The target is a DUF721 domain-containing protein from Acidimicrobiales: MPWTPLPDPNGPPPTNLGDVLPLVVEGLGAPSVDVLVLVHERWPEVVGEEVAGHARPLGIDGSTLKVAAESPTWASHIRWSEAEIVARLSVLLGRDEVSSVAVRVARN

The starting antibody Fv, with its heavy chain (HC) and light chain (LC) each numbered sequentially: VH: QVQLQQWGAGLLKPSETLSLTCAVYGGSVSDYAWSWIRQPPGKGLEWIGEIARGGITSYNPSLKSRVTMSVDTSKNQFSLKVSSVTAADTAVYFCARLYFGFSKEDVWGKGTTVTVSS VL: QSVLTQPPSASGTPGQRVSISCSGSSSDFGDSHVWWYQQLPGTAPKLLIFLNNLRPSGVPDRFSGSKSGTSASLAISGLRSEDEADYYCAAYLELEEALVFGTGTKVTVL

This is the structural model for those sequences.
């Protein structure tokens, strides 16, 4: 399942279906959809507030979160933080579905 | 608000296994990655490694062959074992929650002095 | 093993500015963020600076950090007697697969 870009933070809220995202995430039970939505919506909680502006999620492949970091320095930080990121995702999801993080450098 | 309390045997003979435990208060041991750091007398700090839920570990390669960390979720604790100790393992050992880009402070235990007789 | 080198000591009188350098010889340190820790005698280390130049809550703004290439610096402005402590830089060095602490600097307030 490819990841979905974050909505425009300055734009209007999503459609009525988007307004019920908690219901969609839990009710449908589709692992790739609810994981992608949660990663998209709660990115600062996944990687930390100071890091979130320097990296973005690319998607989930198997049990691996794919991440793009804006520089080699931020990529190194994310690789160092892998265990913490995985722990945070497990707490946010309520289950152990992501077990690793793969990161590459991709400029804006 | 997270607080750490640590304990373990303070005096060991060479070849014994060092075993230390750190209890987590004000948070769940499953919510974060946890680290052990040591400091030999009069010397600097050395990172030993970290552990998170699911047994995810990262050990300092200089110590990796002798180090095992574990998490006990039922007791809300995490632990360090260092096998085959020598006098070089004499140090103060700290458990800690290190900062990883969350806007939260780091938290350290008070330290446990371990002496390995020569 | 890579070493993060600090001067063994630094000193100043109350009100002065003291700077502590942290140098790595590898390009690995050049691509790393630096953390700074203060260790008062007989206590656990305390985080002063993270991600090169950010202060956690409760750390006074007289502590500041910077990093350029393979060299980093901690500055203590308005030096006070309670700043007498050991100071350590730290960085995760990806090629070492480890968090590496610097050699440490004892700051003395004269």

Every structure and binding outcome here is predicted; none is measured.

What happens if we begin with LC S32M, in CDR-L1? Predicted binding is greatly reduced. The serine only grazes target Thr73 and Ser76, and with methionine the antibody cannot be placed reliably. A long side chain may not fit here, though such faint contacts explain little.

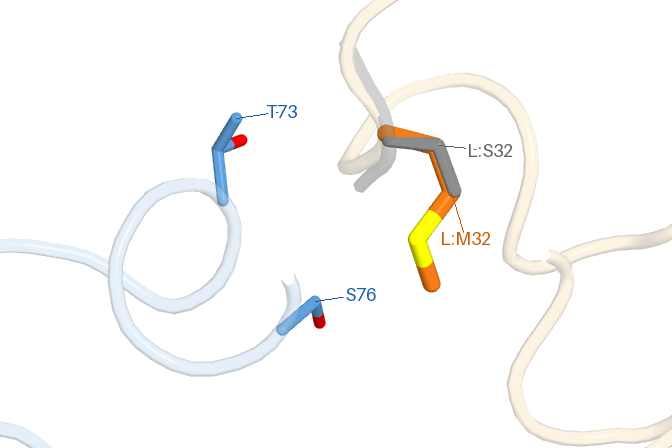
LC S32M near target Thr73 and Ser76, with the old side chain gray, the new one orange and target residues blue. Dashes in these pictures mark polar contacts in a single prediction; the text follows the consensus of the predictions, so the two can differ.

How does LC Y92E, in CDR-L3, fare? Predicted binding is far weaker. The tyrosine rests against target Trp80, while the variant has no dependable docking. Glutamate probably makes a poor partner for that broad, nonpolar ring.

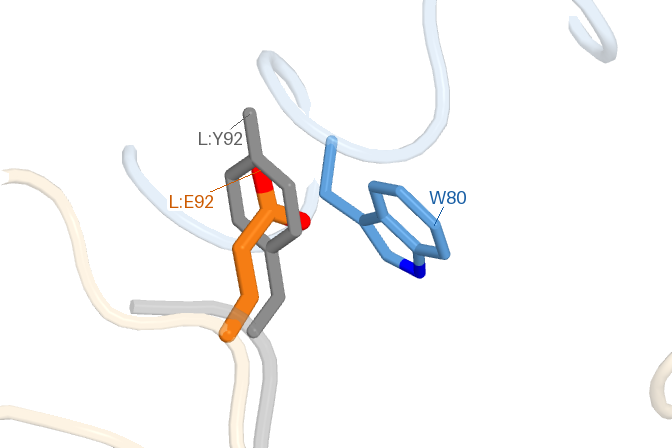
LC Y92E laid onto the parent's pose, beside target Trp80.

What about HC G101I, in CDR-H3? This mutation reduces predicted binding. The glycine makes a backbone-to-backbone hydrogen bond with target Glu49, and with isoleucine the arrangement becomes uncertain. Backbones this close may leave little room for a side chain.

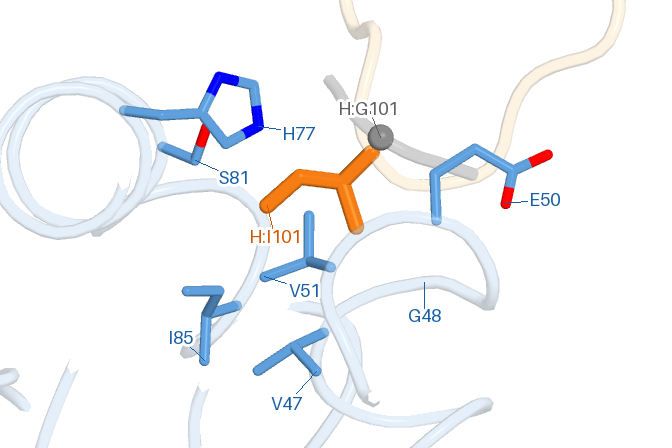
HC G101I among target Val47, Gly48, Glu50, Val51, His77, Ser81 and Ile85.

What if LC L51F and LC E94K arrive together? Predicted binding falls sharply, and no trustworthy complex emerges. In the parent, our best design so far, the leucine lies against target Glu50, Trp74 and His77, while the glutamate touches target Ser76 and forms a salt bridge with Arg79. Phenylalanine could crowd its site and lysine could repel the arginine, but this step cannot separate the effects.

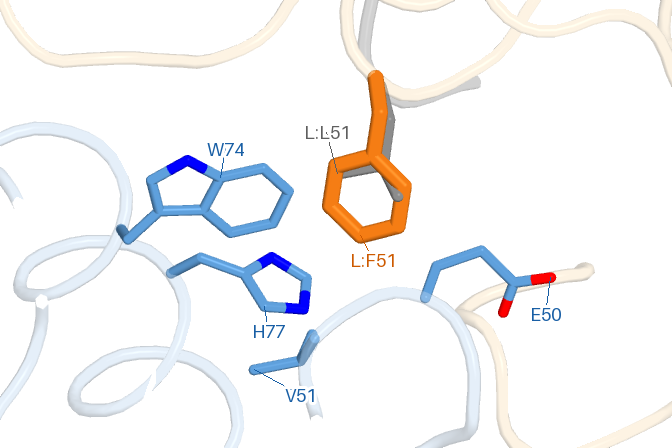
LC L51F with target Glu50, Val51, Trp74 and His77.

What does HC R53K do in CDR-H2? It leaves predicted binding about unchanged, so the parent stays. Arginine touches target Ser90 and forms a salt bridge with Asp96, which the shorter lysine scarcely reaches. The bridge from HC Arg97 to target Glu84 also disappears, suggesting that neither pairing is essential.

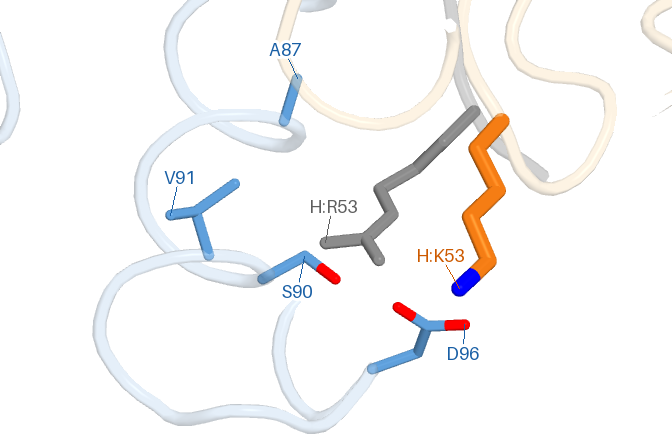
HC R53K with target Ala87, Ser90, Val91 and Asp96.

What would you expect from LC H33W, in CDR-L1? Predicted binding is much weaker. Histidine sits against target Thr73 and Trp74, whereas the tryptophan variant finds no convincing placement. Its double ring may be too large for this spot.

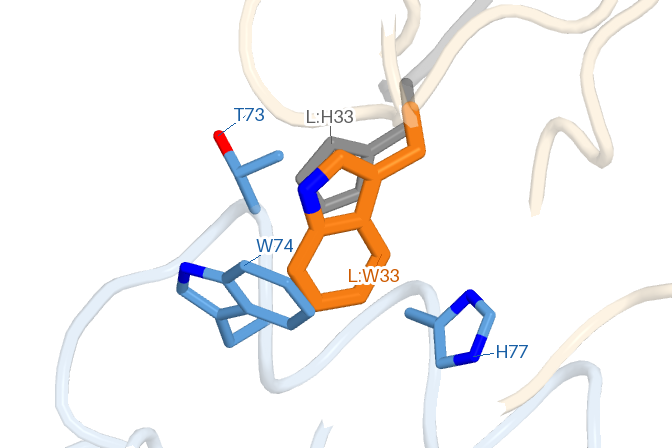
LC H33W laid onto the parent's pose, with target Thr73, Trp74 and His77.

How about LC L51I with LC L54K, both in CDR-L2? Predicted binding is improved, and this becomes the parent. Isoleucine keeps the contacts with target Glu50, Trp74 and His77. At LC position 54, leucine simply leans on target Glu50, while lysine adds a salt bridge. LC His33 also gains packing and a hydrogen bond with target His77. The charge pairing is a plausible cause, but neither mutation is tested alone.

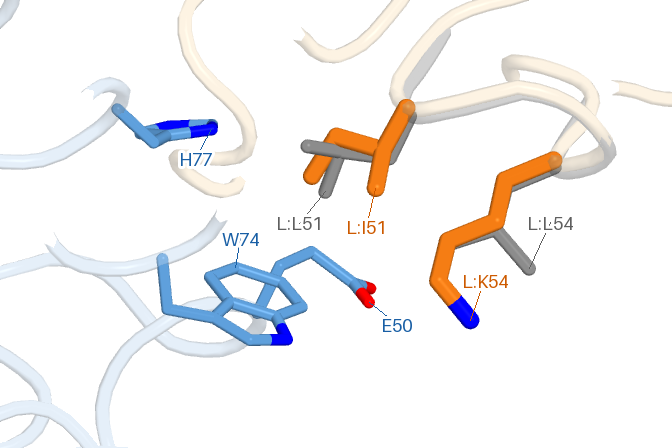
LC L51I and LC L54K with target Glu50, Trp74 and His77.

What follows from LC F50Y, in the neighbouring framework? Predicted binding is essentially unchanged, and phenylalanine stays. Both rings lie against target Glu50, and tyrosine adds a hydrogen bond to it. That bond may only repay the cost of taking polar groups away from water.

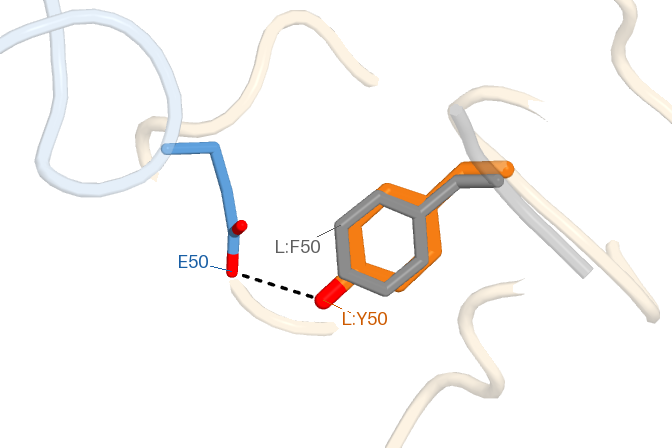
LC F50Y beside target Glu50.

How does LC H33W behave in this parent? Again, predicted binding is greatly reduced. The histidine now contacts target Thr73, Trp74 and His77, hydrogen-bonding to the last. Tryptophan yields no reliable complex, so the CDR-L2 mutations apparently make no room for it.

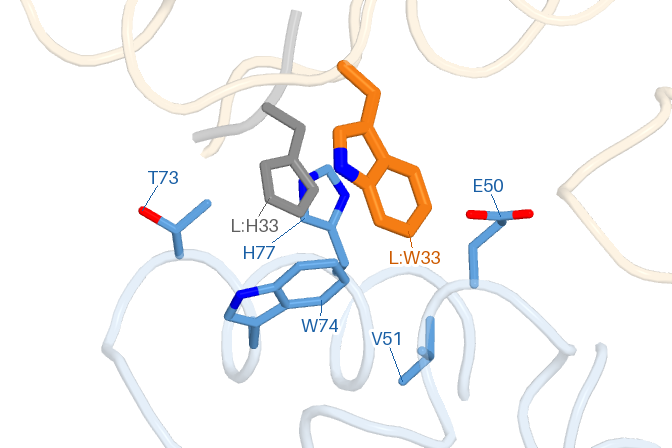
LC H33W with target Glu50, Val51, Thr73, Trp74 and His77.

What if we combine HC G101T with LC I51L? The pair makes predicted binding far weaker and leaves the docking unresolved. In the parent, the glycine's backbone bonds to that of target Glu50, and the isoleucine meets target Glu50, Trp74 and His77. Leucine makes those same contacts in the starting design, so suspicion falls on threonine, though both may contribute.

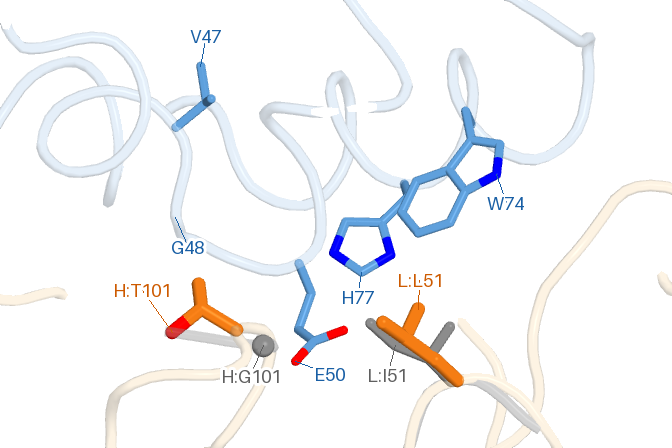
HC G101T and LC I51L laid onto the parent's pose, with target Val47, Gly48, Glu50, Trp74 and His77.

Where does LC I51H take us? To much weaker predicted binding. Histidine keeps isoleucine's contacts with target Glu50 and Trp74 but loses His77. Farther away, HC Trp47 leaves target Trp80, and target Glu84 loses its packing with HC Tyr32 and its bridge to HC Arg97. New contacts from HC Gly101 to target Glu49 and HC Phe102 to target Ile85 do not compensate. A polar ring here may shift how the whole antibody sits.

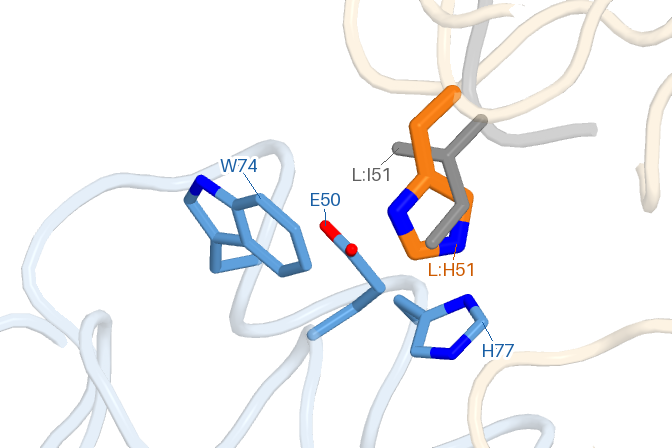
LC I51H with target Glu50, Trp74 and His77.

And what does HC G101T do alone? Predicted binding is reduced. The backbone hydrogen bond to target Glu50 gives way to glancing contacts. HC Phe102 gains target Ile85, but HC Phe100 loses its backbone bond to target His77, and HC Tyr32 and Arg97 lose their interactions with target Glu84. As with isoleucine, a branched side chain seems to keep this loop from settling.

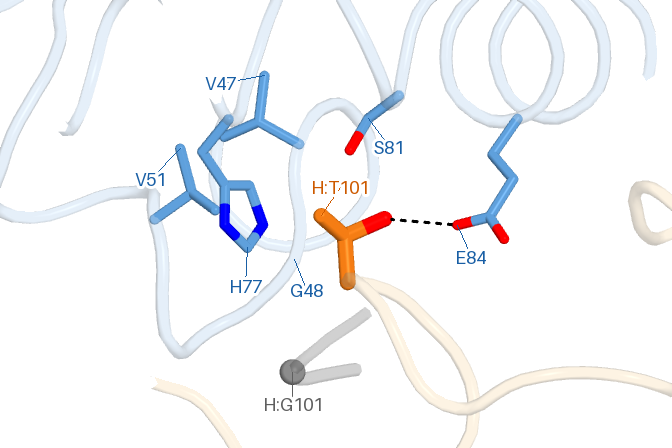
HC G101T, with the parent laid onto the new pose, among target Val47, Gly48, Val51, His77, Ser81 and Glu84.

What comes of pairing HC R53Y with LC H33W? Predicted binding drops steeply, with no credible placement. Tyrosine cannot reproduce arginine's salt bridge to target Asp96, and tryptophan displaces the histidine bonded to target His77. Since LC H33W alone causes a large loss, this step says little about the tyrosine.

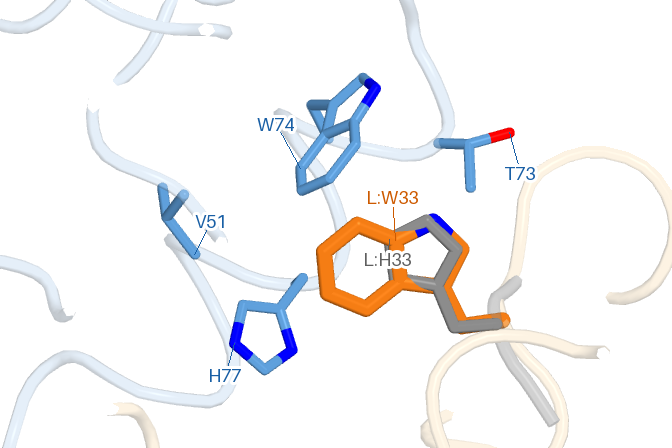
LC H33W with target Val51, Thr73, Trp74 and His77.

How does CDR-H1 respond to HC Y32W? Predicted binding stays about level, and the parent is kept. Tryptophan preserves tyrosine's contact with target Glu84 and reaches Arg88, while HC Ala52 loses target Ala83. The gain and loss may cancel.

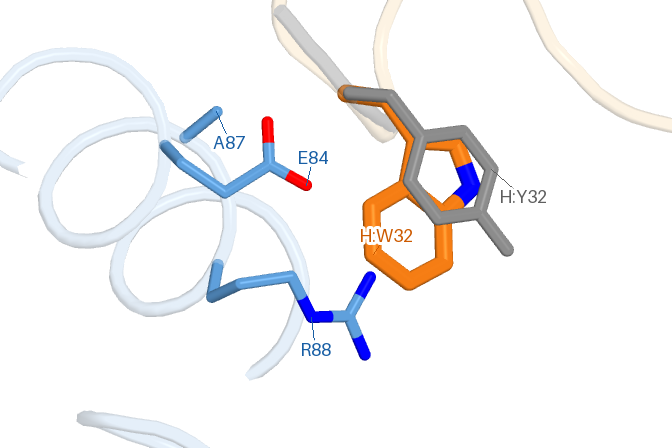
HC Y32W with target Glu84, Ala87 and Arg88.

What about HC Y32H at the same position? Predicted binding is stronger, and the mutation is carried forward. Histidine still packs against target Glu84 and now hydrogen-bonds to it, although HC Arg97 loses its bridge to that residue. The smaller ring probably positions a donor well for the carboxylate.

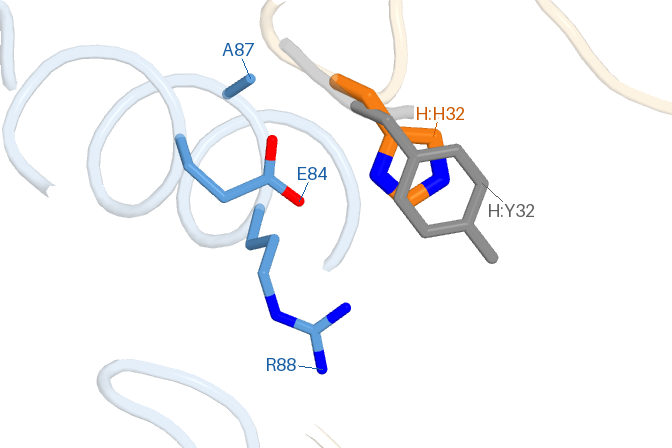
HC Y32H with target Glu84, Ala87 and Arg88.

What would you guess for LC H33F? It improves predicted binding and joins the parent. Phenylalanine keeps the packing against target Thr73, Trp74 and His77 without histidine's hydrogen bond. LC Ile51 also loses contact with target His77, and LC Glu94 loses a hydrogen bond to target Ser76, so the contacts alone do not explain the gain. Perhaps a single nonpolar ring suits this patch while avoiding tryptophan's bulk.

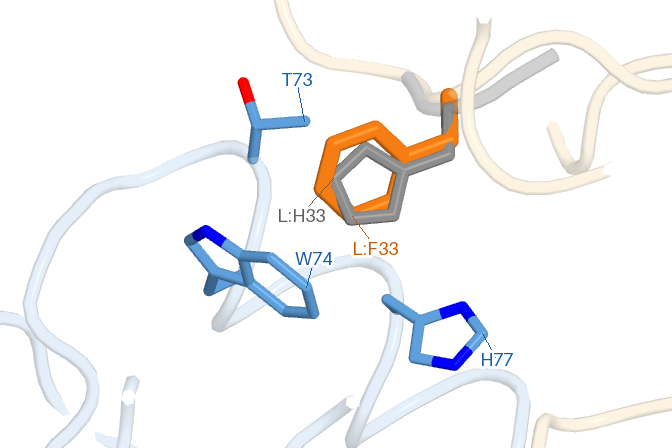
LC H33F with target Thr73, Trp74 and His77.

What happens with HC A33P and LC F33S together? Predicted binding is weaker. Proline keeps alanine's packing against target Ala83 and Glu84, but it has no backbone NH, and the hydrogen bond to Glu84 goes. Serine only brushes the patch that phenylalanine covers. LC Asp31 gains a backbone bond to target Thr73 and LC Ile51 regains target His77, without making up the difference. Either mutation could be responsible.

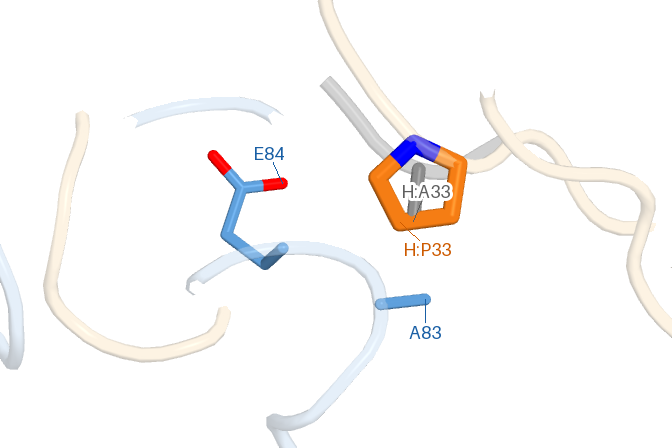
HC A33P with target Ala83 and Glu84.

And how does HC H32D fare? Predicted binding is greatly reduced. Histidine's hydrogen bond to target Glu84 is replaced by a negative charge close to that carboxylate, making repulsion the likely cause. HC Ala33 also loses target Ala83, though LC Glu94 recovers its bond to target Ser76.

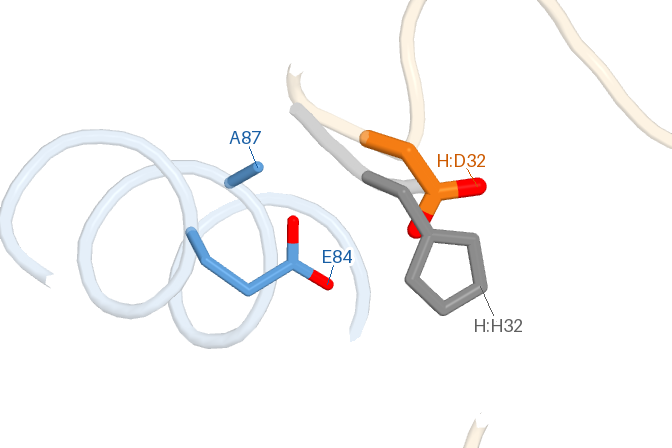
HC H32D with target Glu84 and Ala87.

The best design overall carries HC Y32H with LC H33F, L51I and L54K, and its predicted binding is far stronger than the starting design's: VH: QVQLQQWGAGLLKPSETLSLTCAVYGGSVSDHAWSWIRQPPGKGLEWIGEIARGGITSYNPSLKSRVTMSVDTSKNQFSLKVSSVTAADTAVYFCARLYFGFSKEDVWGKGTTVTVSS VL: QSVLTQPPSASGTPGQRVSISCSGSSSDFGDSFVWWYQQLPGTAPKLLIFINNKRPSGVPDRFSGSKSGTSASLAISGLRSEDEADYYCAAYLELEEALVFGTGTKVTVL

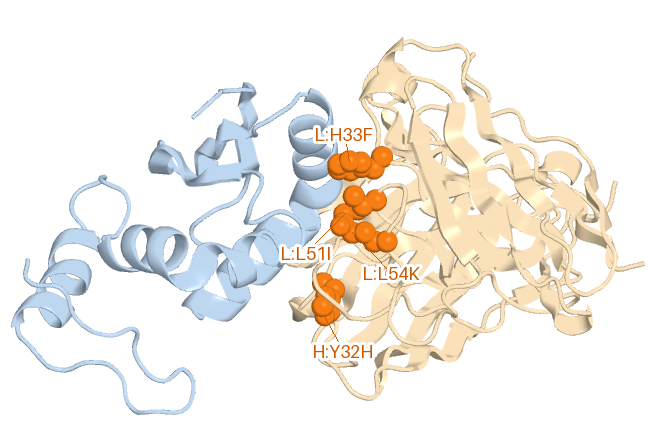
The final complex, with the target pale blue, the antibody pale orange and the side chains changed from the start as orange spheres.

So what does this target want? The predictions favor complementary partners for its acidic residues. At target Glu84, that means histidine as a hydrogen-bond donor at HC position 32, alongside the backbone bond from HC Ala33. Near target Glu50, it means lysine at LC position 54 with aliphatic isoleucine at LC position 51, a gain seen only as a pair.

They also favor nonpolar surfaces of suitable size: phenylalanine at LC position 33 against target Thr73, Trp74 and His77, and LC Tyr92 against target Trp80. HC Phe100 and Phe102 pack broadly in the modelled interface, though neither is varied, and the glycine between them is preferred to both replacements tried.

The changes to avoid, by these predictions, are acidic side chains at HC position 32 or LC position 92, branched ones at HC position 101, and methionine, tryptophan and histidine at LC positions 32, 33 and 51, respectively. An extra hydrogen bond or a larger ring does not by itself improve predicted binding; size and charge have to suit the site.